# Side-chain changes in a minibinder against a Bacteroidales protein

## The starting design

The starting design is a 72-residue minibinder with helical segments followed by β-strands, and it has no well-defined position on its target. That target is a large polyvalent protein-associated domain-containing protein from Bacteroidales, possibly represented here by a single domain. All structures and outcomes below are computational predictions that have not been tested experimentally.

Target sequence: MDFKEIPTDCSREAIKIREKIIKDYYAQWISEHPDKKIWNKNLGAYIHIKFLSINETYEKASRRYESTLAVLNLTEVLEKAVKVGECPAKRNTRNQKQFEKLYMMQFGNVKLTVGLQRSNQELVQYCITVPQQQSKVK

Starting binder sequence: QLSEYVTEDLLEETISEYGMTEEEARKAYENAAKKPSKEVMAQNENGEPVPMYLFIFPDLPGDNGWLLVEVQ

A model of the two together, with the target as the first chain:
Amino acid sequence: MDFKEIPTDCSREAIKIREKIIKDYYAQWISEHPDKKIWNKNLGAYIHIKFLSINETYEKASRRYESTLAVLNLTEVLEKAVKVGECPAKRNTRNQKQFEKLYMMQFGNVKLTVGLQRSNQELVQYCITVPQQQSKVK
Amino acid sequence: QLSEYVTEDLLEETISEYGMTEEEARKAYENAAKKPSKEVMAQNENGEPVPMYLFIFPDLPGDNGWLLVEVQ
Repeated sequence: MDFKEIPTDCSREAIKIREKIIKDYYAQWISEHPDKKIWNKNLGAYIHIKFLSINETYEKASRRYESTLAVLNLTEVLEKAVKVGECPAKRNTRNQKQFEKLYMMQFGNVKLTVGLQRSNQELVQYCITVPQQQSKVK
Repeated sequence: QLSEYVTEDLLEETISEYGMTEEEARKAYENAAKKPSKEVMAQNENGEPVPMYLFIFPDLPGDNGWLLVEVQ
């Protein structure tokens, strides 16, 4: 996709366009990856894409241009992200109740959150963003 | 003010995305923002491993519950 065609501003219209771009991208990605998983070198494990992954990511990543670009690089993010920490998942949160814990992962300026699913111990992509304030502090 | 690691812009983002009150968000960040939870090896913008401070904010939901800052 040509980056000149993705709106860069924070208007509601731009966010809706980026939401569609992300949803269409995941649909194409899944058609190209029917097993819906990518090996992550750092974890030595597969990270799975589930319906939750799509729903969490398009809602958050579409809010910023840089986050949308990170999602369009999905395979590389999933392959190369490095675990930097973990925390317990919040059991009373609708979208986290299925997870035992969250892994905090990073690839360059990209934040990747991965959930450890209680029922089967699979790692599931939860969210991908590029935070506005990840730059250095003196 | 919070700290140079937790800016007013990050606070405003958290309030708007999660529907928290300003007081709740400030308290969640202030409880942890003065010291990192740990120092980790992470990647800079070029993919090179560099030390960073990991901040964990256990009272914040989701993605806003953690932050990485490069060690100067």

Each trial is made from, and compared with, the best design so far, called the baseline. Mutations are always in the binder and carry forward only when their variant becomes the baseline.

## The binder's first helix and strands

Trial 1 combines Glu17Asp + Ile56Leu + Trp66Phe, in the first helix, second strand and third strand respectively. None of the original residues has an assignable partner. The predicted effect on binding is unfavorable. The variant also lacks a reliable pose, so the loss cannot be traced to the shorter acid, the altered branching or the smaller ring.

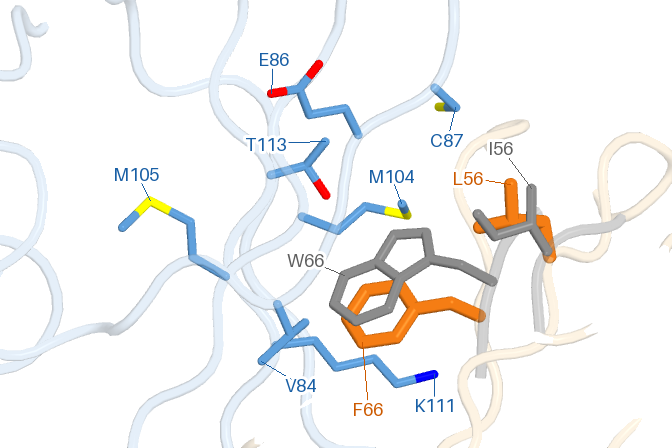
Trp66Phe and Ile56Leu near target Cys87, Met104 and Lys111, with old side chains in gray, new ones in orange and target residues in blue. Dashes in these pictures mark polar contacts in a single prediction; the text goes by what most predictions agree on, which may be fewer bonds.

Trial 2, Asn64Leu, replaces a polar third-strand residue of undefined contacts with a hydrophobic one of similar size. Against the baseline, predicted binding is a tie. Leu64 finds no lasting partner, which may be why the added hydrophobicity brings nothing.

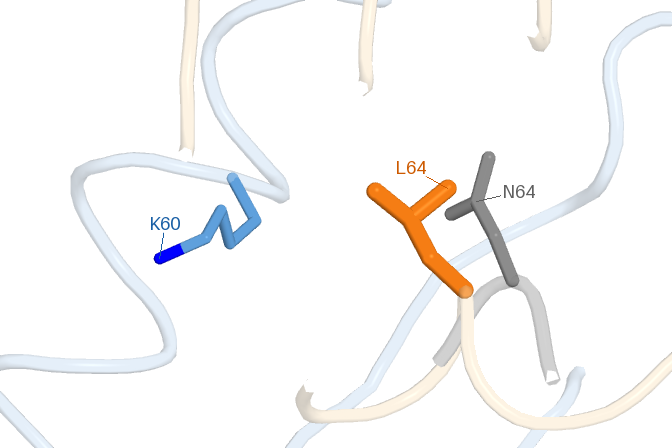
Asn64Leu with target Lys60.

In trial 3, Glu13Asp + Ala42Phe shortens an acid in the first helix and adds a ring to the first strand, at sites with no known contacts. The computed affinity is compromised. The binder remains unplaced, and neither mutation can be singled out.

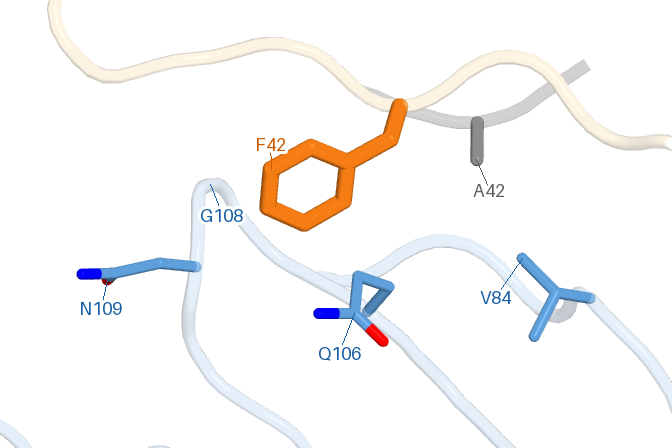
Ala42Phe with target Val84, Gln106, Gly108 and Asn109.

Trial 4, Glu4Met, removes a charge near the start of the first helix, where no partner is established. The variant is expected to be just as able to bind. It yields no dependable pose, and the design seems indifferent to this exchange.

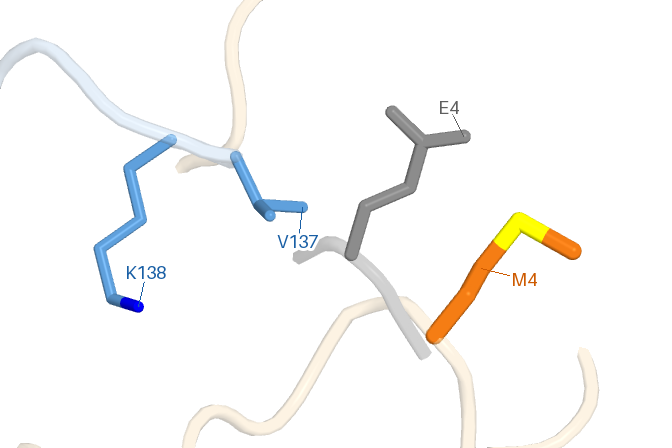
Glu4Met with target Val137 and Lys138.

Trial 5, Glu17Arg, reverses the charge of a first-helix residue whose contacts are still undefined. Predicted binding holds. With neither design settled on the target, this says little about which charge the position would need in an interface.

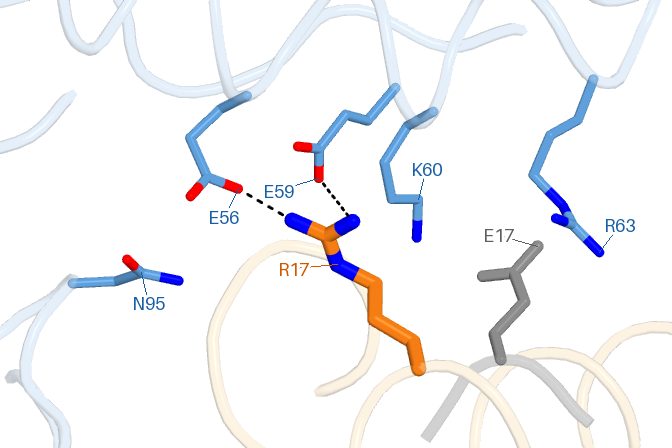
Glu17Arg with target Glu56, Glu59, Lys60 and Arg63.

Trial 6, Gln43Tyr + Trp66Glu, puts a ring on the first strand and swaps one for an acid on the third. Neither original residue has a defined partner. The modelled effect on binding is unfavorable, and no trustworthy pose emerges. As in trial 1, the loss accompanies removal of Trp66, but other changes confound both comparisons.

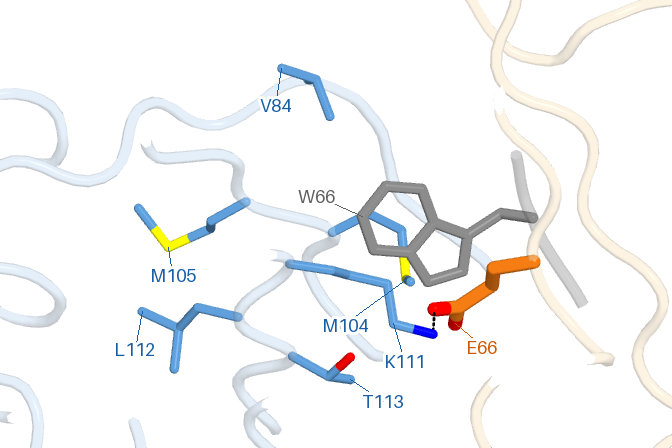
Trp66Glu with target Met104, Lys111 and Thr113.

Trial 7, Gly19Asp + Asn64Leu, changes the loop after the first helix together with the third strand, both without assigned contacts. In predicted binding, variant and baseline are level. The pose is still uncertain, and adding Asp19 to Leu64 makes no evident difference.

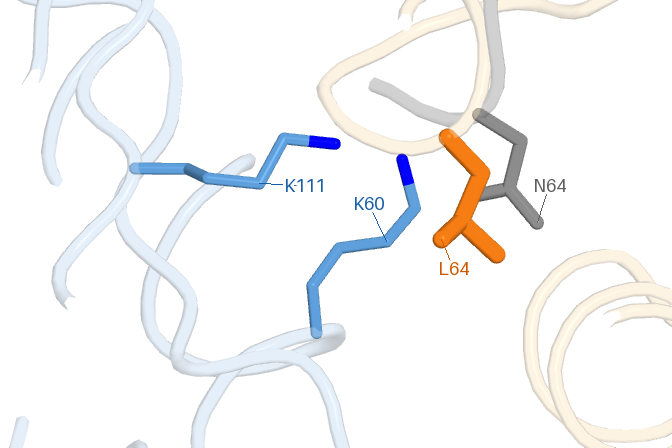
Asn64Leu with target Lys60 and Lys111.

Trial 8, Ala42Ser + Asp63Asn + Gln72Lys, alters the first strand, third strand and C-terminus, none with a known partner. The computed affinity is conserved. A shift toward positive charge leaves the binder without a clear docking site.

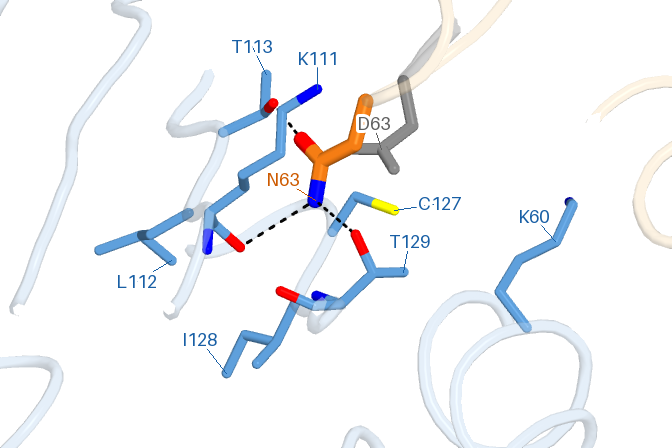
Asp63Asn with target Lys60, Lys111, Thr113 and Thr129.

Trial 9, Gly19Asp + Leu67Val, pairs the loop acid with a smaller, β-branched third-strand residue. Again, the original residues have no assignable contacts. The variant is predicted to be better able to bind, and becomes the baseline. The binder now takes a defined pose, yet neither new residue consistently touches the target, so their own contacts do not explain the gain. Valine favors β-strands and might steady the sheet, but Leu67Val is not tested alone.

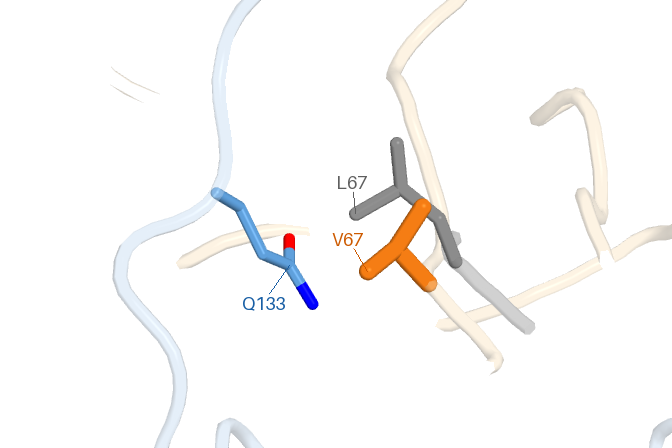
Leu67Val with target Gln133.

## Around target Cys87, Lys90 and Met104

Trial 10, Ile56Tyr, changes a second-strand residue that rests against Cys87 and Met104 on the target's strands. Predicted binding worsens. The pose becomes unreliable, plausibly because a long, hydroxyl-tipped ring fits poorly where a compact aliphatic group meets these sulfur-containing side chains.

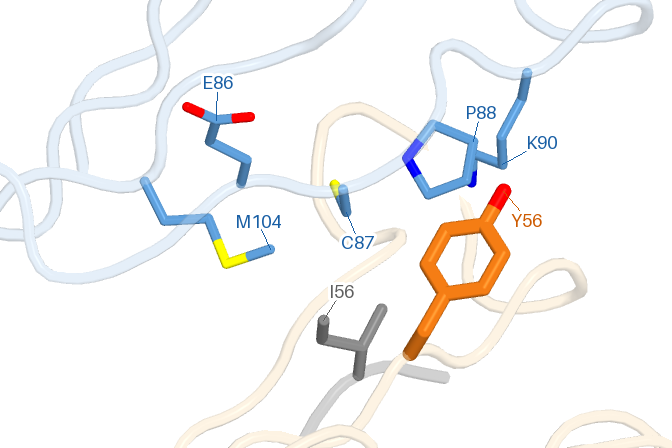
Ile56Tyr with target Cys87, Pro88, Lys90 and Met104.

Trial 11, Pro61Lys, replaces a loop proline that only grazes target Lys90. The computed effect on binding is unfavorable. The binder loses its defined placement. Freeing the backbone or adding a positive charge near Lys90 could be responsible, at least while the neighboring residues stay unchanged.

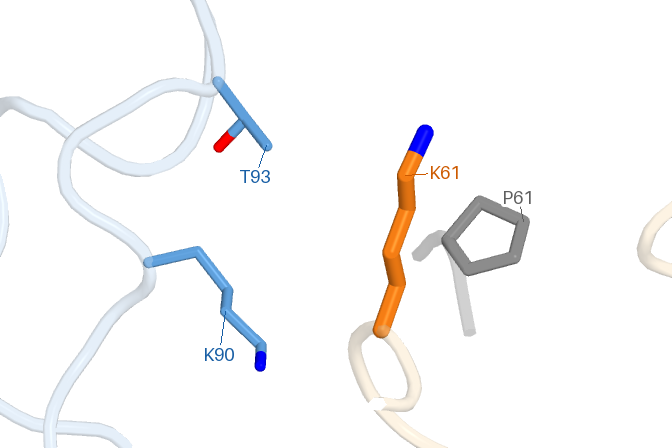
Pro61Lys with target Lys90 and Thr93.

Trial 12 applies Asn64Leu to the present baseline, in which Asn64 hydrogen bonds to target Lys90 and Gln96. The predicted advantage goes to the baseline. No dependable pose survives. Leucine's side chain cannot make those bonds, and it apparently gains nothing in exchange. A mutation that is neutral in an undocked design can thus be costly in a docked one.

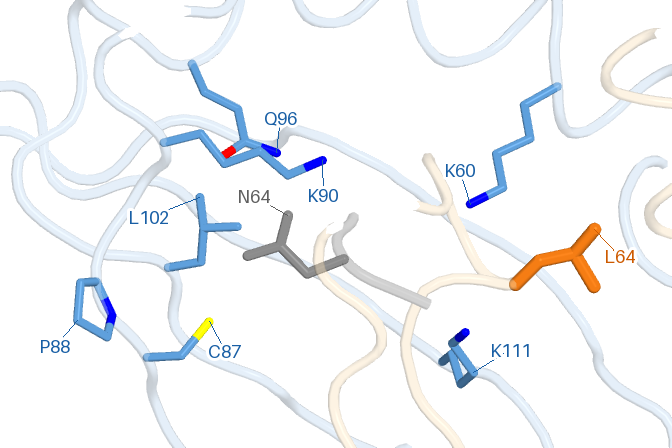
Asn64Leu, with the variant overlaid on the earlier pose near target Cys87, Lys90, Gln96 and Leu102.

Trial 13 is Glu39Ile + Pro61Lys + Asn64Leu. Glu39, on the first strand, has no persistent partner, Pro61 brushes target Lys90, and Asn64 bonds to target Lys90 and Gln96. The modelled affinity is conserved. The binder shifts, bringing Leu64 against target Cys87, Leu102 and Met104, while Ile39 and Lys61 make no stable contact.

In the helix, binder Glu17 gains a salt bridge to target Lys111 and a hydrogen bond to Thr129, and binder Ser16 bonds to target Gln132. Meanwhile, binder Tyr18 loses its bond to target Lys60, and the backbone at binder Leu60 and Gly62 releases target Lys90 and Tyr126. The gains and losses seem to cancel.

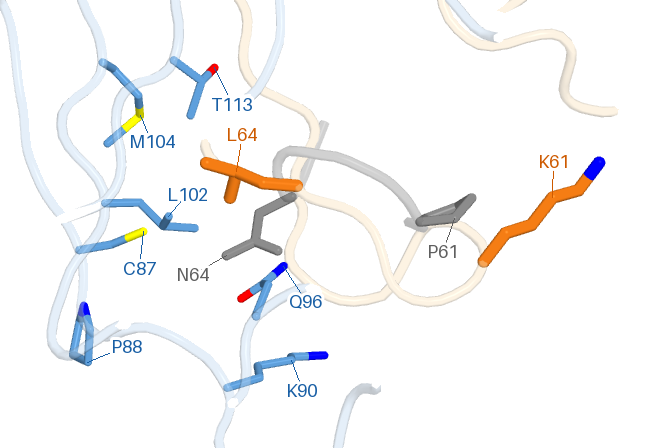
Asn64Leu and Pro61Lys with target Cys87, Lys90, Leu102 and Met104.

Trial 14, Thr7Ile + Asp9Asn + Asn64Leu, adds two first-helix changes to the leucine. Thr7 lightly touches target Gln134, Asp9 has no regular partner, and Asn64 holds target Lys90 and Gln96. The variant is expected to be less able to bind. None of the new residues keeps a target contact. Binder Gln43 gains contacts along target Gln106 to Gly108, but binder Tyr18 and Gly62 lose hydrogen bonds. With Pro61 retained, Leu64 again appears to give up polar bonds without reaching a hydrophobic surface.

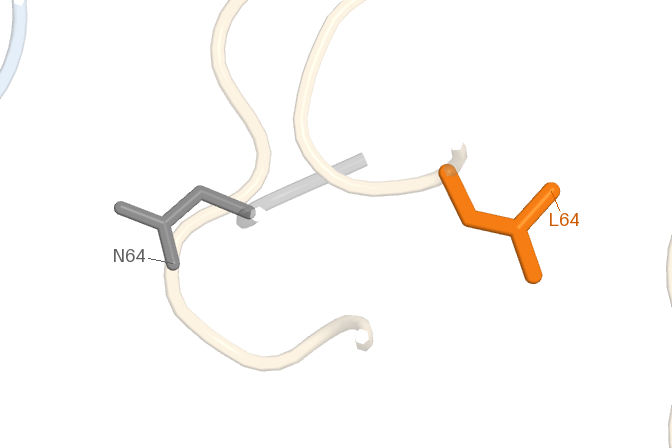
Asn64Leu, with the old binder overlaid on the new pose.

Trial 15 is Asp9Asn + Pro61Lys + Asn64Leu. In the baseline, Asp9 is free of steady contacts, Pro61 skims target Lys90, and Asn64 bonds to target Lys90 and Gln96. Predicted binding improves, and this variant becomes the baseline. Leu64 nestles against target Cys87, Leu102 and Met104, Asn9 brushes target Lys136, and Lys61 has no lasting partner. Binder Leu2, Glu13 and Ser16 engage the target's tail at Val137, Gln133 and Gln132, while backbone bonds to target Lys90 and the bond from binder Tyr18 to target Lys60 disappear.

Leu64 reaches this hydrophobic patch only when Pro61 is also replaced, suggesting that a freer loop lets it settle there. The pair is not sufficient for a gain, since trial 13, with Glu39Ile in place of Asp9Asn, only ties.

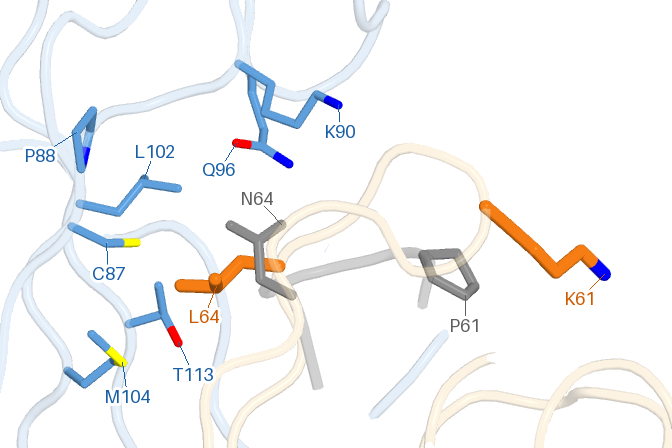
Asn64Leu and Pro61Lys with target Cys87, Gln96, Leu102 and Met104.

## The helix and loops flanking the sheet

Trial 16, Thr14Leu, changes a first-helix residue with no consistent target contact. The predicted effect on binding is favorable, and Leu14 joins the baseline. It makes no steady contact either, and packing is lost from binder Leu2 and Tyr5 to target Val137 and from binder Glu13 to target Gln132. The contacts therefore do not account for the gain. Leucine suits helices better than threonine and may stabilize the binder itself.

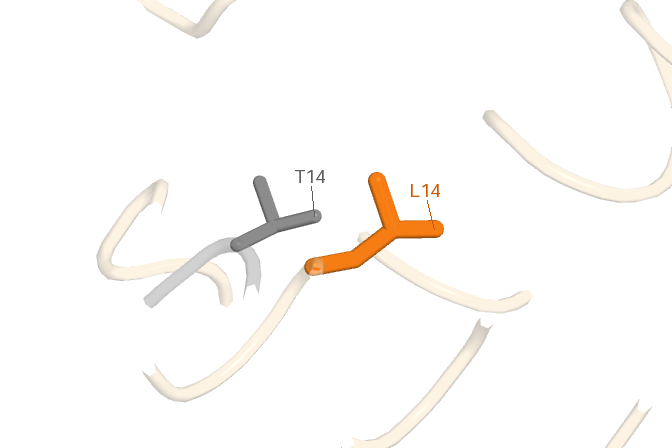
Thr14Leu in the binder.

Trial 17 is Glu17Pro + Leu68Asn. Glu17 forms a salt bridge with target Lys111 and a hydrogen bond with Thr129, while Leu68, on the third strand, lies against target Gln106. In predicted binding, the baseline has a large advantage. Pro17 only skims target Lys60, Arg63 and Thr129, and binder Tyr18 loses a bond to target Lys111. Asn68 hydrogen bonds to target Gln106, and the helix's N-terminal end gains contacts with the target's tail, evidently without compensating. Proline both removes the charge pair and tends to disrupt helices, making it a likely cause, although the mutations are not separated.

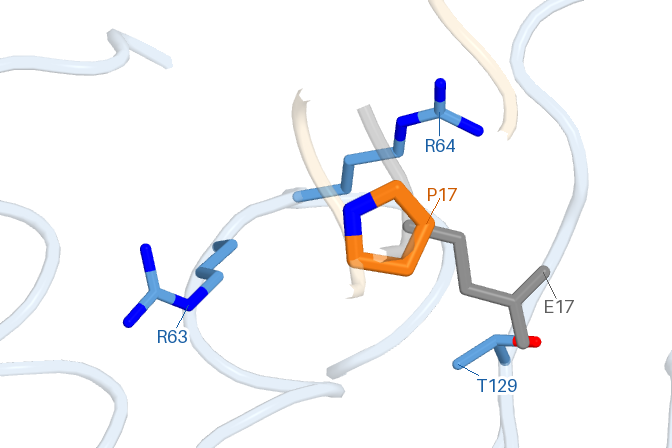
Glu17Pro, with the old binder overlaid on the new pose near target Arg63, Arg64 and Thr129.

Trial 18 is Asn44Asp + Lys61Met. Asn44, on the first strand, lightly touches target Gly108 and Asn109, and Lys61 has no fixed partner. The computed affinity is improved, and both mutations enter the baseline. Asp44 keeps the same light contacts, whereas Met61 packs against target Arg94. Binder Asp63 gains hydrogen bonds to the backbone of target Arg94 and Asn95 and escapes the like charge of target Glu56. Binder Ile56 gains packing with target Cys87, although binder Tyr18 and Gln43 lose contacts with target Lys111 and Phe107.

Methionine can lie along an arginine without the repulsion a lysine would meet, which may help seat the loop. A contribution from Asp44 cannot be excluded.

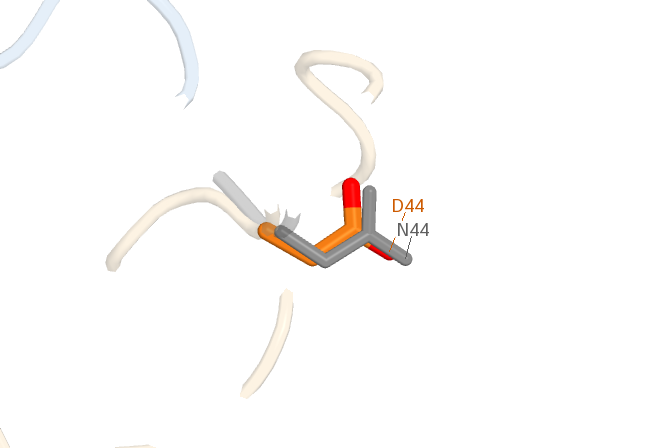
Asn44Asp in the binder.

Trial 19 is Tyr18Gly + Met61Trp. Tyr18, in the first helix, is in marginal contact with target Lys111, and Met61 lies along target Arg94. The variant is predicted to be far less able to bind. The pose shifts, Gly18 has no steady partner, and Trp61 merely grazes target Lys60 and Gln96. Binder Leu68 reaches target Val84, but binder Ser16, Glu17 and Gln43 lose contacts with target Gln132, Thr129 and Gln106. Glycine may weaken the helix, and tryptophan may be too bulky for the methionine's place; either could displace the binder.

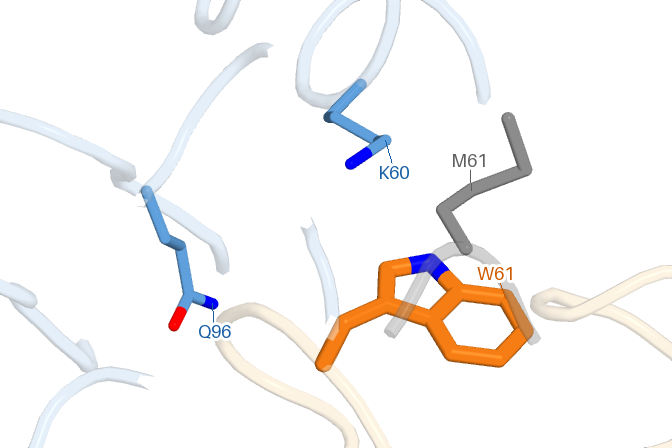
Met61Trp, with the old binder overlaid on the new pose near target Lys60 and Gln96.

## The resulting complex

The best design is that of trial 18, carrying Asp9Asn + Thr14Leu + Gly19Asp + Asn44Asp + Pro61Met + Asn64Leu + Leu67Val. It is predicted to bind far better than the starting design, through a confidently modelled interface.

Final binder sequence: QLSEYVTENLLEELISEYDMTEEEARKAYENAAKKPSKEVMAQDENGEPVPMYLFIFPDLMGDLGWVLVEVQ

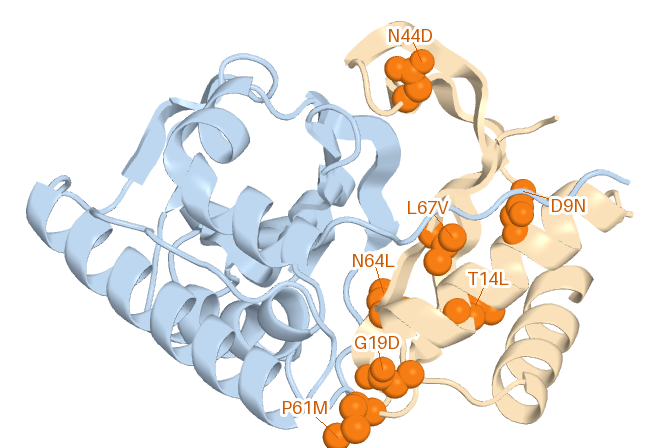
The final complex, with the target in pale blue, the binder in pale orange and side chains that differ from the start as orange spheres.

## What this target wants from a binder

The predictions favor a hydrophobic center laid over the target's strands. Binder Leu54, Ile56 and Trp66 cover target Met104, with Ile56 also reaching Cys87, and binder Leu64 meets target Lys90 and Leu102. Compact aliphatic side chains suit positions 56 and 64, although leucine at 64 appears useful only once Pro61 is replaced. Binder Trp66 combines packing with hydrogen bonds to target Lys111 and Thr113.

At the edges of that center, the models favor a flexible, uncharged Met61 against target Arg94 and a hydrogen-bonding Asp63 at the target's Arg94 to Gln96 loop. Binder Gln43 and Leu68 hold target Gln106, with Gln43 also bonding to the backbone of Gly108.

Along the first helix and the loop after it, acids complement the target's basic residues. Binder Glu12 pairs with target Lys136, Glu17 with target Lys111, and Asp19 with target Arg63, while binder Glu13 bonds to the backbone of target Gln132 and Gln133. Most of these contacts are not tested individually. Away from the interface, the predictions favor a helix-forming leucine at binder position 14 and possibly a strand-forming valine at 67.

The predictions disfavor tyrosine at binder position 56, and either Pro61Lys or Asn64Leu alone in a docked design. On the weaker evidence of combined mutations, they also argue against replacing Trp66, placing tryptophan at 61, or putting proline or glycine at helix positions 17 and 18.